A protein surface that mixes charged and nonpolar groups sets its partner a double problem: the nonpolar parts must be covered closely, and any polar group stripped of water must be given something in exchange. Here the surface belonged to a bacterial mRNA-degrading endonuclease, and the partner was a 120-residue nanobody. All structures and binding effects described were inferred by computation, and none was measured.

Target sequence: MVAKPKYIPARGDIVKFDFDPTLGREQAGYRPALIVTSKGFNRATGLALVCPITSKVKGFNLEVILPDGLNTTGVILAFQVKTVDWVERQIKYVESLPLEVMDEVAAKLHALID

Starting nanobody: QVQLVESGGGLVQAGGSLRLSCAASGSNYDFSSMGWYRQAPGKQREVVATSLSDGFTLYADSVKGRFTISRDNDKNTVDLQMNNLKPEDTADYYCRALYTPGEYEIESYWGQGTQVTVSS

Folding the sequences together gives this model.
């Protein structure tokens, strides 16, 4: 079977995918997240590190507020980085972050490691 | 057709060891990654360990220090040495290979799985 061209997540991409299969009061549909690992790593491993994006702002220092003018609204939760098998999930590209915002996210992720 | 065949599963007492083996056949592909996933009853399938063709390895936090992945690119085989096994390691273990022939082409292949049961 010939595979169709497949989107490969790249650092700085905002994507949507179905997080945990939660049954609950709120809609579980595709939710936004930021890709933080490089395209080369993501392609080679089939994995990616992602930061969730939420509309529920708590004001913690490790949140990065998305700038006005993007299709995605809310805050990036750099503290809640997680590993996702993006090959097996139905991941959908939304948009790419401006470099300035991605630099802020990277700085906060480095603070977690250092 | 690419086929991944696992072996080495079984029943073992806690603290024991098992070695899983997986061989890819039906192609001469240079897989970008080969690795192991597991699925315990009632849980989602999770990555255990993966090995890239250049020797880079990744491990789930829960298995670091206990499991060792090794890969032979010429034979298209990947093994998982599992030491100090715990009851929570009980799961179906699946071999996975990823073939990336072009920048936008990704093919994922799975074995049929091998059962590992760790009794307390």
């Amino acid at each position: 079977m010939v595979a169709k061209p497949k989107y490969i997540p790249a650092r700085g991409d905002i994507v949507k995918f179905d997080f945990d299969p939660t049954l609950g009061r709120e809609q579980a549909g595709y939710r936004p997240a930021l890709i933080v690992t490089s395209k080369g790593f993501n392609r080679a491993t089939g994995l990616a590190l992602v930061c969730p994006i939420t509309s529920k702002v708590k004001g913690f220092n490790l949140e990065v507020i998305l700038p006005d003018g993007l299709n995605t609204t809310g805050v990036i939760l750099a503290f809640q980085v997680k590993t996702v098998d993006w090959v097996e999930r139905q991941i959908k590209y939304v948009e790419s972050l401006p470099l300035e915002v991605m630099d802020e996210v990277a700085a906060k992720l480095h603070a977690l490691i250092d | 057709q690419v086929q991944l065949v696992e072996s080495g599963g079984g029943l073992v007492q806690a603290g024991g060891s098992l070695r899983l083996s997986c061989a890819a056949s039906g192609s001469n592909y240079d897989f970008s990654s080969m690795g192991w996933y597991r699925q315990a009853p009632g849980k989602q399938r999770e990555v255990v360990a993966t090995s890239l063709s250049d020797g880079f390895t990744l491990y789930a936090d829960s298995v670091k220090g206990r499991f060792t992945i090794s890969r032979d690119n010429d034979k298209n085989t990947v093994d998982l040495q599992m030491n100090n096994l715990k009851p929570e390691d009980t799961a179906d273990y699946y071999c996975r290979a990823l073939y990336t022939p072009g920048e936008y082409e990704i093919e994922s292949y799975w074995g049929q799985g091998t059962q590992v049961t760790v009794s307390s």

Residues are numbered sequentially along each chain, without an antibody numbering scheme. The starting nanobody, which served as the first working design, could not be placed on the target with confidence.

The G102W variant was predicted to be a weaker binder than the working design. The change put a bulky indole in place of a flexible glycine in CDR3. Neither version had a reliable pose, so contacts could not explain the result.

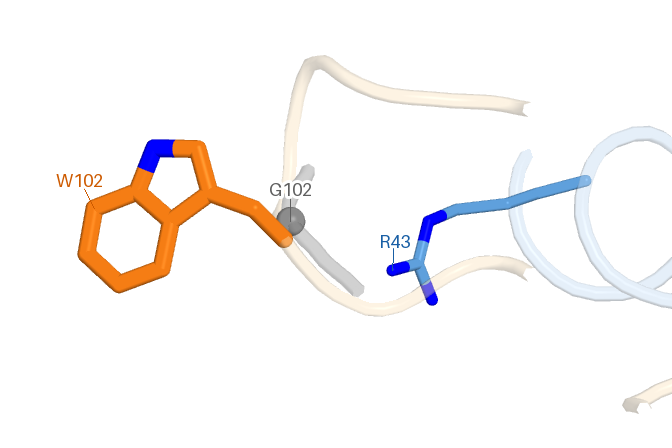
G102W is shown with target Arg43, with the old side chain in gray, the new one in orange and the target in blue. In every panel, a dashed line is a polar contact in that particular model; a bond that most other predictions lack is treated as absent in the text.

The T100E/Y104W variant was computed to bind less strongly than the working design. It added a negative charge to CDR3 and enlarged one of the loop's aromatic rings. Its placement remained uncertain, and the two effects could not be separated.

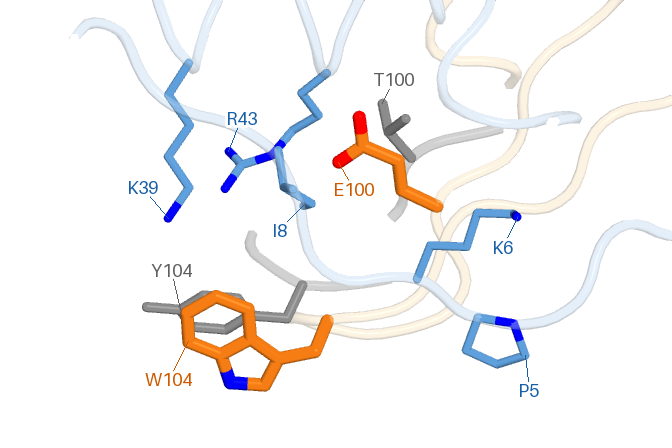
T100E/Y104W is shown with target Pro5, Lys6, Ile8, Lys39 and Arg43.

Predicted binding with L98K worsened. A branched hydrocarbon in CDR3 became a long, positively charged chain. This suggested a preference for a nonpolar residue there, although no dependable pose showed why.

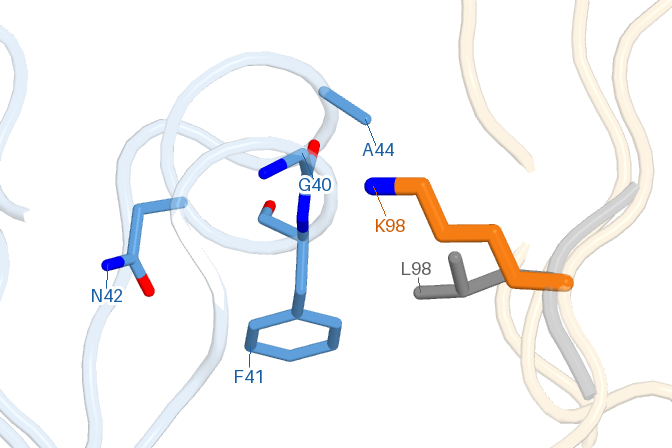
L98K is shown with target Gly40, Phe41, Asn42 and Ala44, with the earlier binder overlaid on the variant's pose.

The modelled effect of S33G on binding was detrimental. Glycine removed a hydroxyl from CDR1 and would have loosened its backbone. Either might have mattered, but the interface was still undefined.

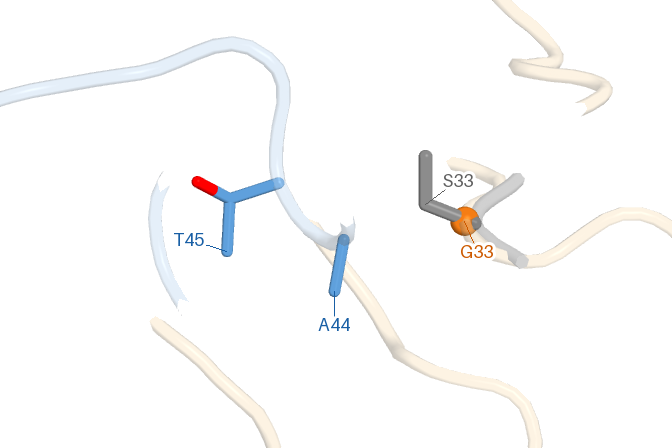
S33G is shown with target Ala44 and Thr45.

The S32R/L52W variant was expected to bind less tightly than the working design. It placed a large cation in CDR1 and a large aromatic group in CDR2. The added bulk produced no settled pose, and neither change could be blamed individually.

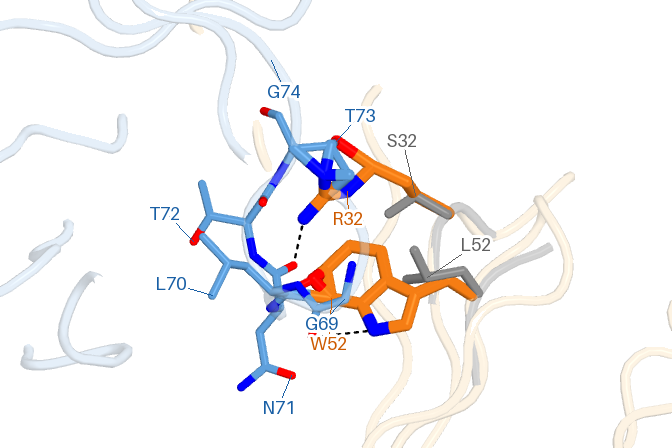
S32R/L52W is shown with target Gly69 through Gly74, with the earlier binder overlaid on the variant's pose.

The S33T variant was about equal to the working design in predicted binding. Threonine kept the hydroxyl that glycine had lacked, consistent with a preference for a small polar side chain at this CDR1 position, though there were no trustworthy contacts to confirm it. The starting sequence remained the working design.

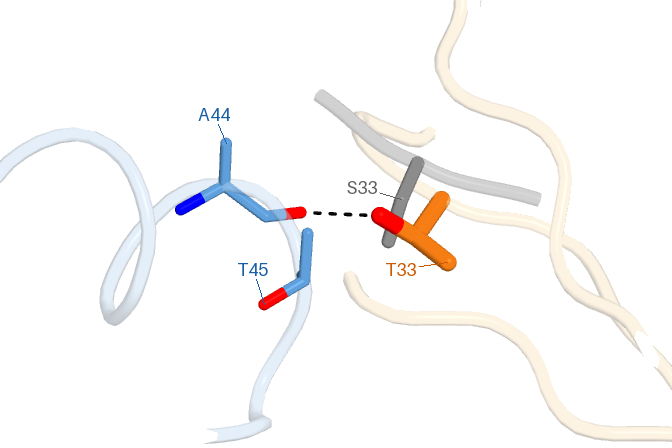
S33T is shown with target Ala44 and Thr45.

The Y104D/I106L variant was computed to bind more strongly than the working design. A confident pose now emerged. In CDR3, Asp104 formed a salt bridge with target Lys39, while Leu106 lay against target Pro5, Trp86 and Val87. Aspartate supplied a complementary charge that tyrosine could not, and leucine, branching farther from the backbone than isoleucine, may have fitted the nonpolar patch more easily. The credit could not be divided between them, and both changes were carried forward.

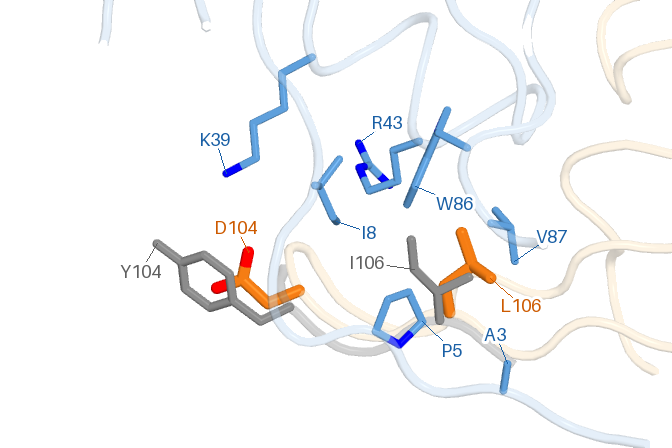
Y104D/I106L is shown with target Pro5, Lys39, Arg43, Trp86 and Val87.

Predicted binding with L98D worsened sharply. The binder's Leu98 had rested against target Thr45, and with aspartate the nanobody no longer had a definite position. A carboxylate is costly to remove from water, and threonine offers no opposite charge in return. Since lysine had also fared poorly, charge of either sign appeared unwelcome here.

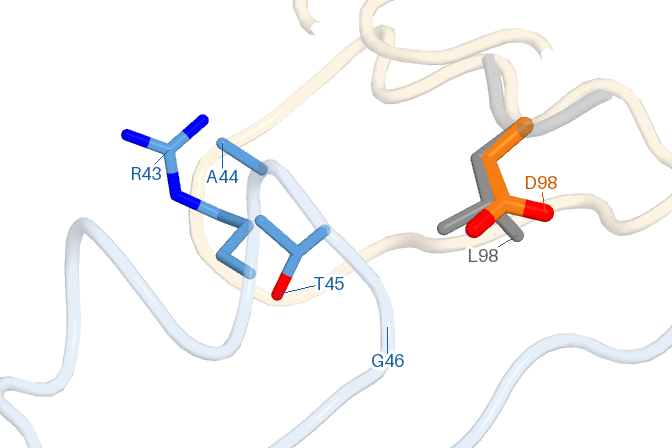
L98D is shown with target Arg43 through Gly46, with the variant overlaid on the earlier design's pose.

The modelled effect of S33R on binding was strongly detrimental. Ser33 in CDR1 had made a hydrogen bond to the backbone of target Ala44, whereas the arginine variant could not be placed reliably. A serine that reaches the opposing backbone probably leaves little room for a long side chain. That reading also fitted the earlier results, in which threonine, with a hydroxyl at the same reach, was tolerated and glycine was not.

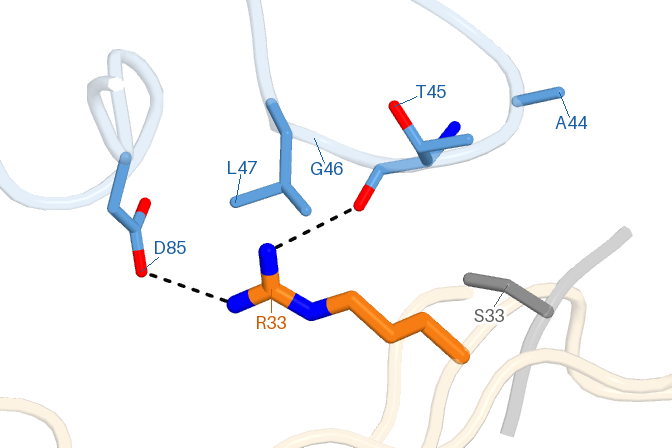
S33R is shown with target Ala44 through Leu47 and Asp85.

The L98I variant was expected to bind far more tightly than the working design. Where leucine had touched target Thr45, its isomer met both Ala44 and Thr45. Isoleucine is similarly nonpolar but branches next to the backbone, which may have suited the surface of these two small helical residues.

The interface also shifted elsewhere. Framework Tyr37 gave up its hydrogen bond and packing with target Asp85 and settled against target Leu47. The binder's Gly102 gained a backbone hydrogen bond to target Arg43, while its Leu52 lost contact with target Ala44. The benefit may therefore have come partly from a reseating of the nanobody. Ile98 joined the working design.

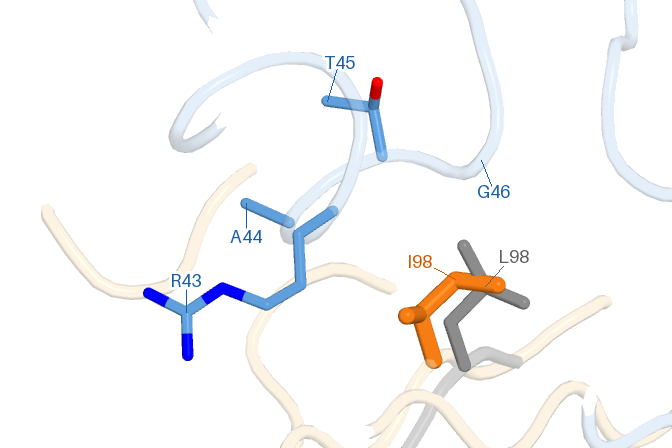
L98I is shown with target Arg43, Ala44, Thr45 and Gly46.

The I98H/Y109I variant was predicted to be a much weaker binder than the working design. In CDR3, Ile98 had covered target Ala44 and Thr45, and Tyr109 had leaned on target Val2. After the changes no pose was convincing. A polar imidazole at position 98 ran against the apparent preference for hydrocarbon, but loss of the tyrosine ring could also have been responsible.

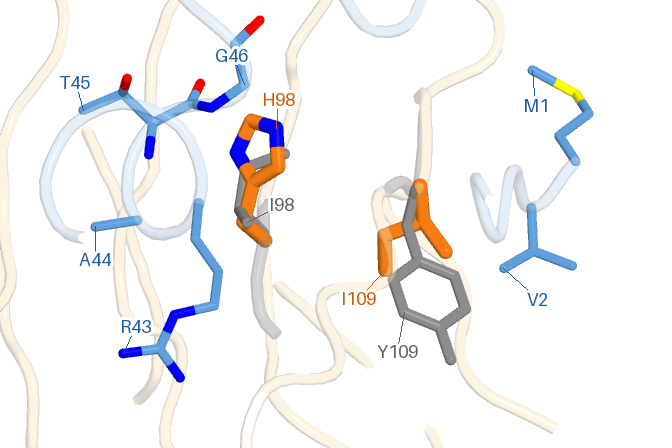
I98H/Y109I is shown with target Met1, Val2 and Arg43 through Gly46, with the variant overlaid on the earlier design's pose.

The S32Y/T50S variant was computed to bind far less strongly than the working design. Ser32 in CDR1 had fitted against target Ala44 and hydrogen-bonded to its backbone, while Thr50 in CDR2 had only grazed target Leu47. The variant had no secure placement. Position 32 had more to lose, but this pair alone could not establish the cause.

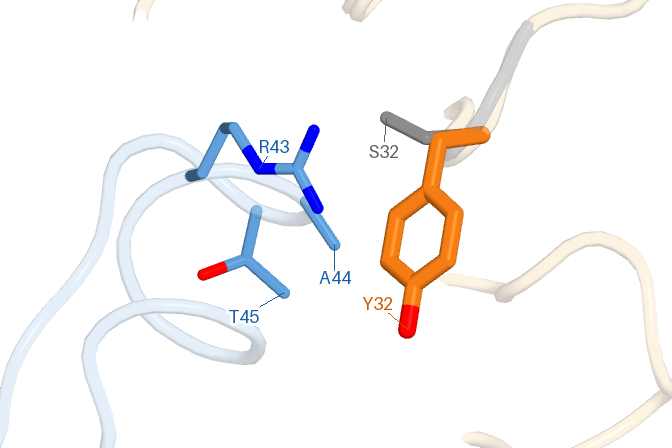
The S32Y change is shown with target Arg43, Ala44 and Thr45, with the variant overlaid on the earlier design's pose.

Predicted binding with R96S worsened greatly. Arg96, at the base of CDR3, had formed a salt bridge with target Asp85. Serine, short and neutral, kept no lasting contact with the target. The binder's Tyr37 regained packing against Asp85 of the target, and its Leu106 lost contact with target Val87. The likeliest cost was leaving the target's carboxylate without its countercharge, which a tyrosine ring could not replace.

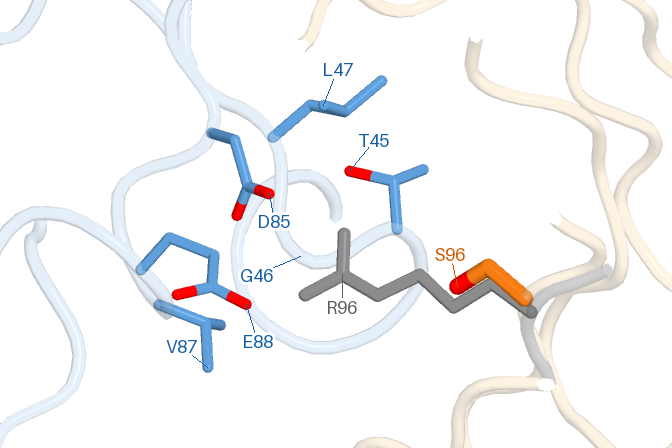
R96S is shown with target Thr45, Leu47, Asp85, Val87 and Glu88.

The modelled effect of S32Y alone was strongly detrimental. The pose again became uncertain, this time with the binder's Thr50 intact, so the tyrosine was sufficient to do the damage. Its hydroxyl sits at the far end of a rigid ring and probably could not reproduce serine's close approach to the backbone of target Ala44.

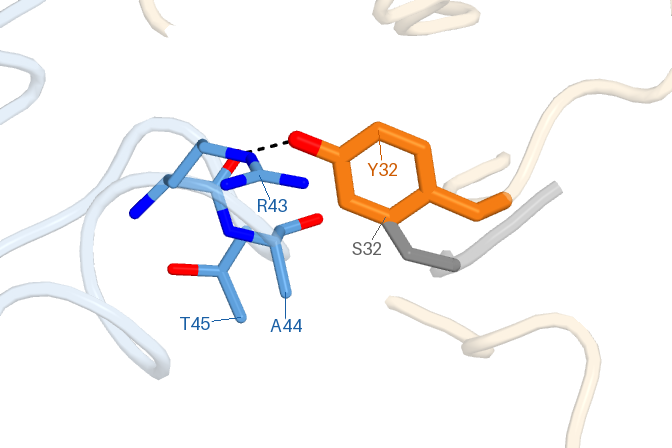
S32Y is shown with target Arg43, Ala44 and Thr45.

The T100I/S108R variant was expected to bind far less tightly than the working design. In CDR3, Thr100 had lain against target Arg43, and Ser108 had shared a main-chain hydrogen bond with target Ala3. No reliable arrangement was found for the variant. Arginine could in principle keep a backbone bond, so its bulk or charge, or the loss of threonine's hydroxyl, might have been at fault. The contacts did not distinguish these possibilities.

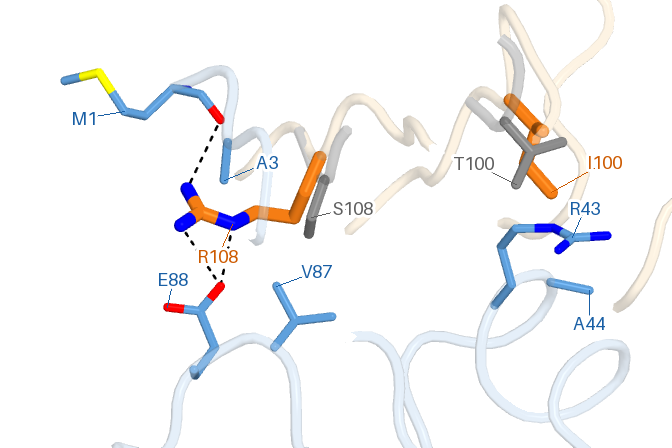
T100I/S108R is shown with target Met1, Ala3, Arg43, Ala44, Val87 and Glu88, with the variant overlaid on the earlier design's pose.

The L106M variant was predicted to be a stronger binder than the working design. At this CDR3 position, methionine touched the same target residues as leucine had: Pro5, Arg43, Trp86 and Val87. The contacts thus offered no direct explanation, though a flexible, unbranched chain with a polarizable sulfur may have conformed better to a patch containing an indole ring. Met106 was retained.

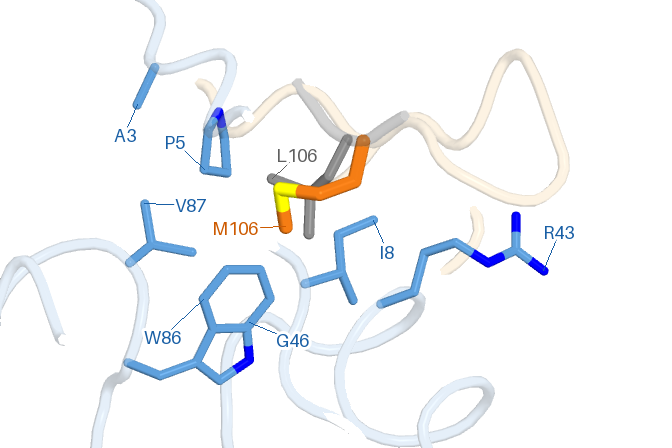
L106M is shown with target Pro5, Ile8, Arg43, Trp86 and Val87.

The L58T variant was computed to bind less strongly than the working design. Leu58 in CDR2 had pressed against target Phe41, whereas the shorter, more polar threonine found no steady partner. Framework Tyr37 and Val47 also lost their contacts with target Leu47, suggesting that the binder's leucine helped hold a wider nonpolar surface in place. Leu58 was kept.

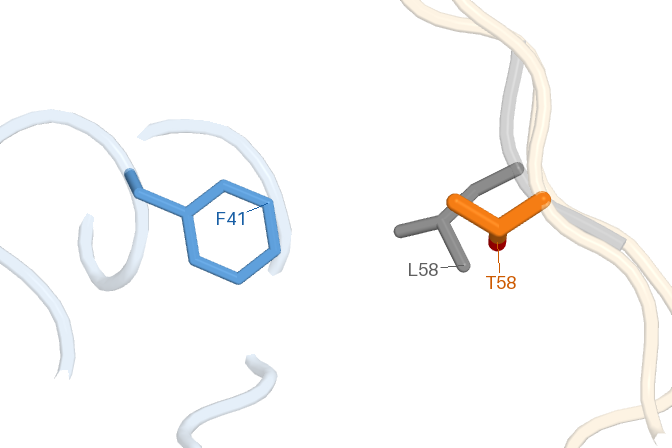
L58T is shown with target Phe41.

The best design overall carried L98I/Y104D/I106M relative to the start, all in CDR3. It was predicted to bind far better than the starting nanobody, and its interface was modelled with moderate confidence.

Final sequence: QVQLVESGGGLVQAGGSLRLSCAASGSNYDFSSMGWYRQAPGKQREVVATSLSDGFTLYADSVKGRFTISRDNDKNTVDLQMNNLKPEDTADYYCRAIYTPGEDEMESYWGQGTQVTVSS

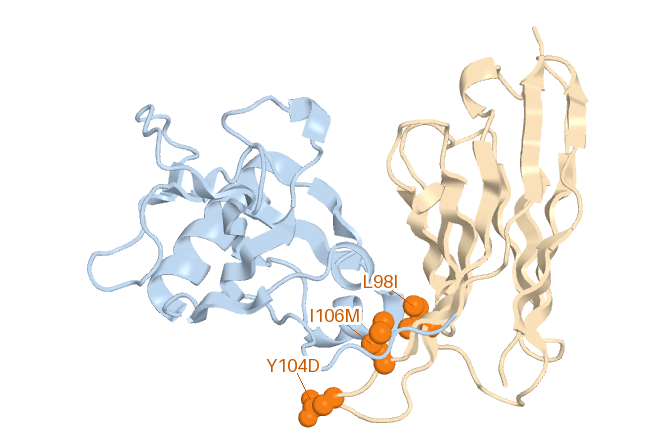
The whole final complex is shown with the target in pale blue, the binder in pale orange and the side chains that differ from the start as orange spheres.

For this target, the predictions favored well-fitted nonpolar side chains supported by specific charge pairs. Binder position 98 did best with isoleucine against target Ala44 and Thr45, position 106 with methionine against target Pro5, Arg43, Trp86 and Val87, and position 58 with leucine against target Phe41. Arginine was favored at position 96, opposite target Asp85. The binder's Asp104 and Glu107 paired with target Lys39 and Lys4, respectively, although neither was tested alone. Binder positions 32 and 33 appeared to call for small hydroxyl-bearing residues able to reach the backbone of target Ala44.

The predictions argued against bulk at those two CDR1 positions, glycine at 33, charge at 98, a short polar residue at 58 and removal of the cation at 96. Where a nonpolar contact already existed, they rewarded adjusting the side chain's shape while preserving its chemistry.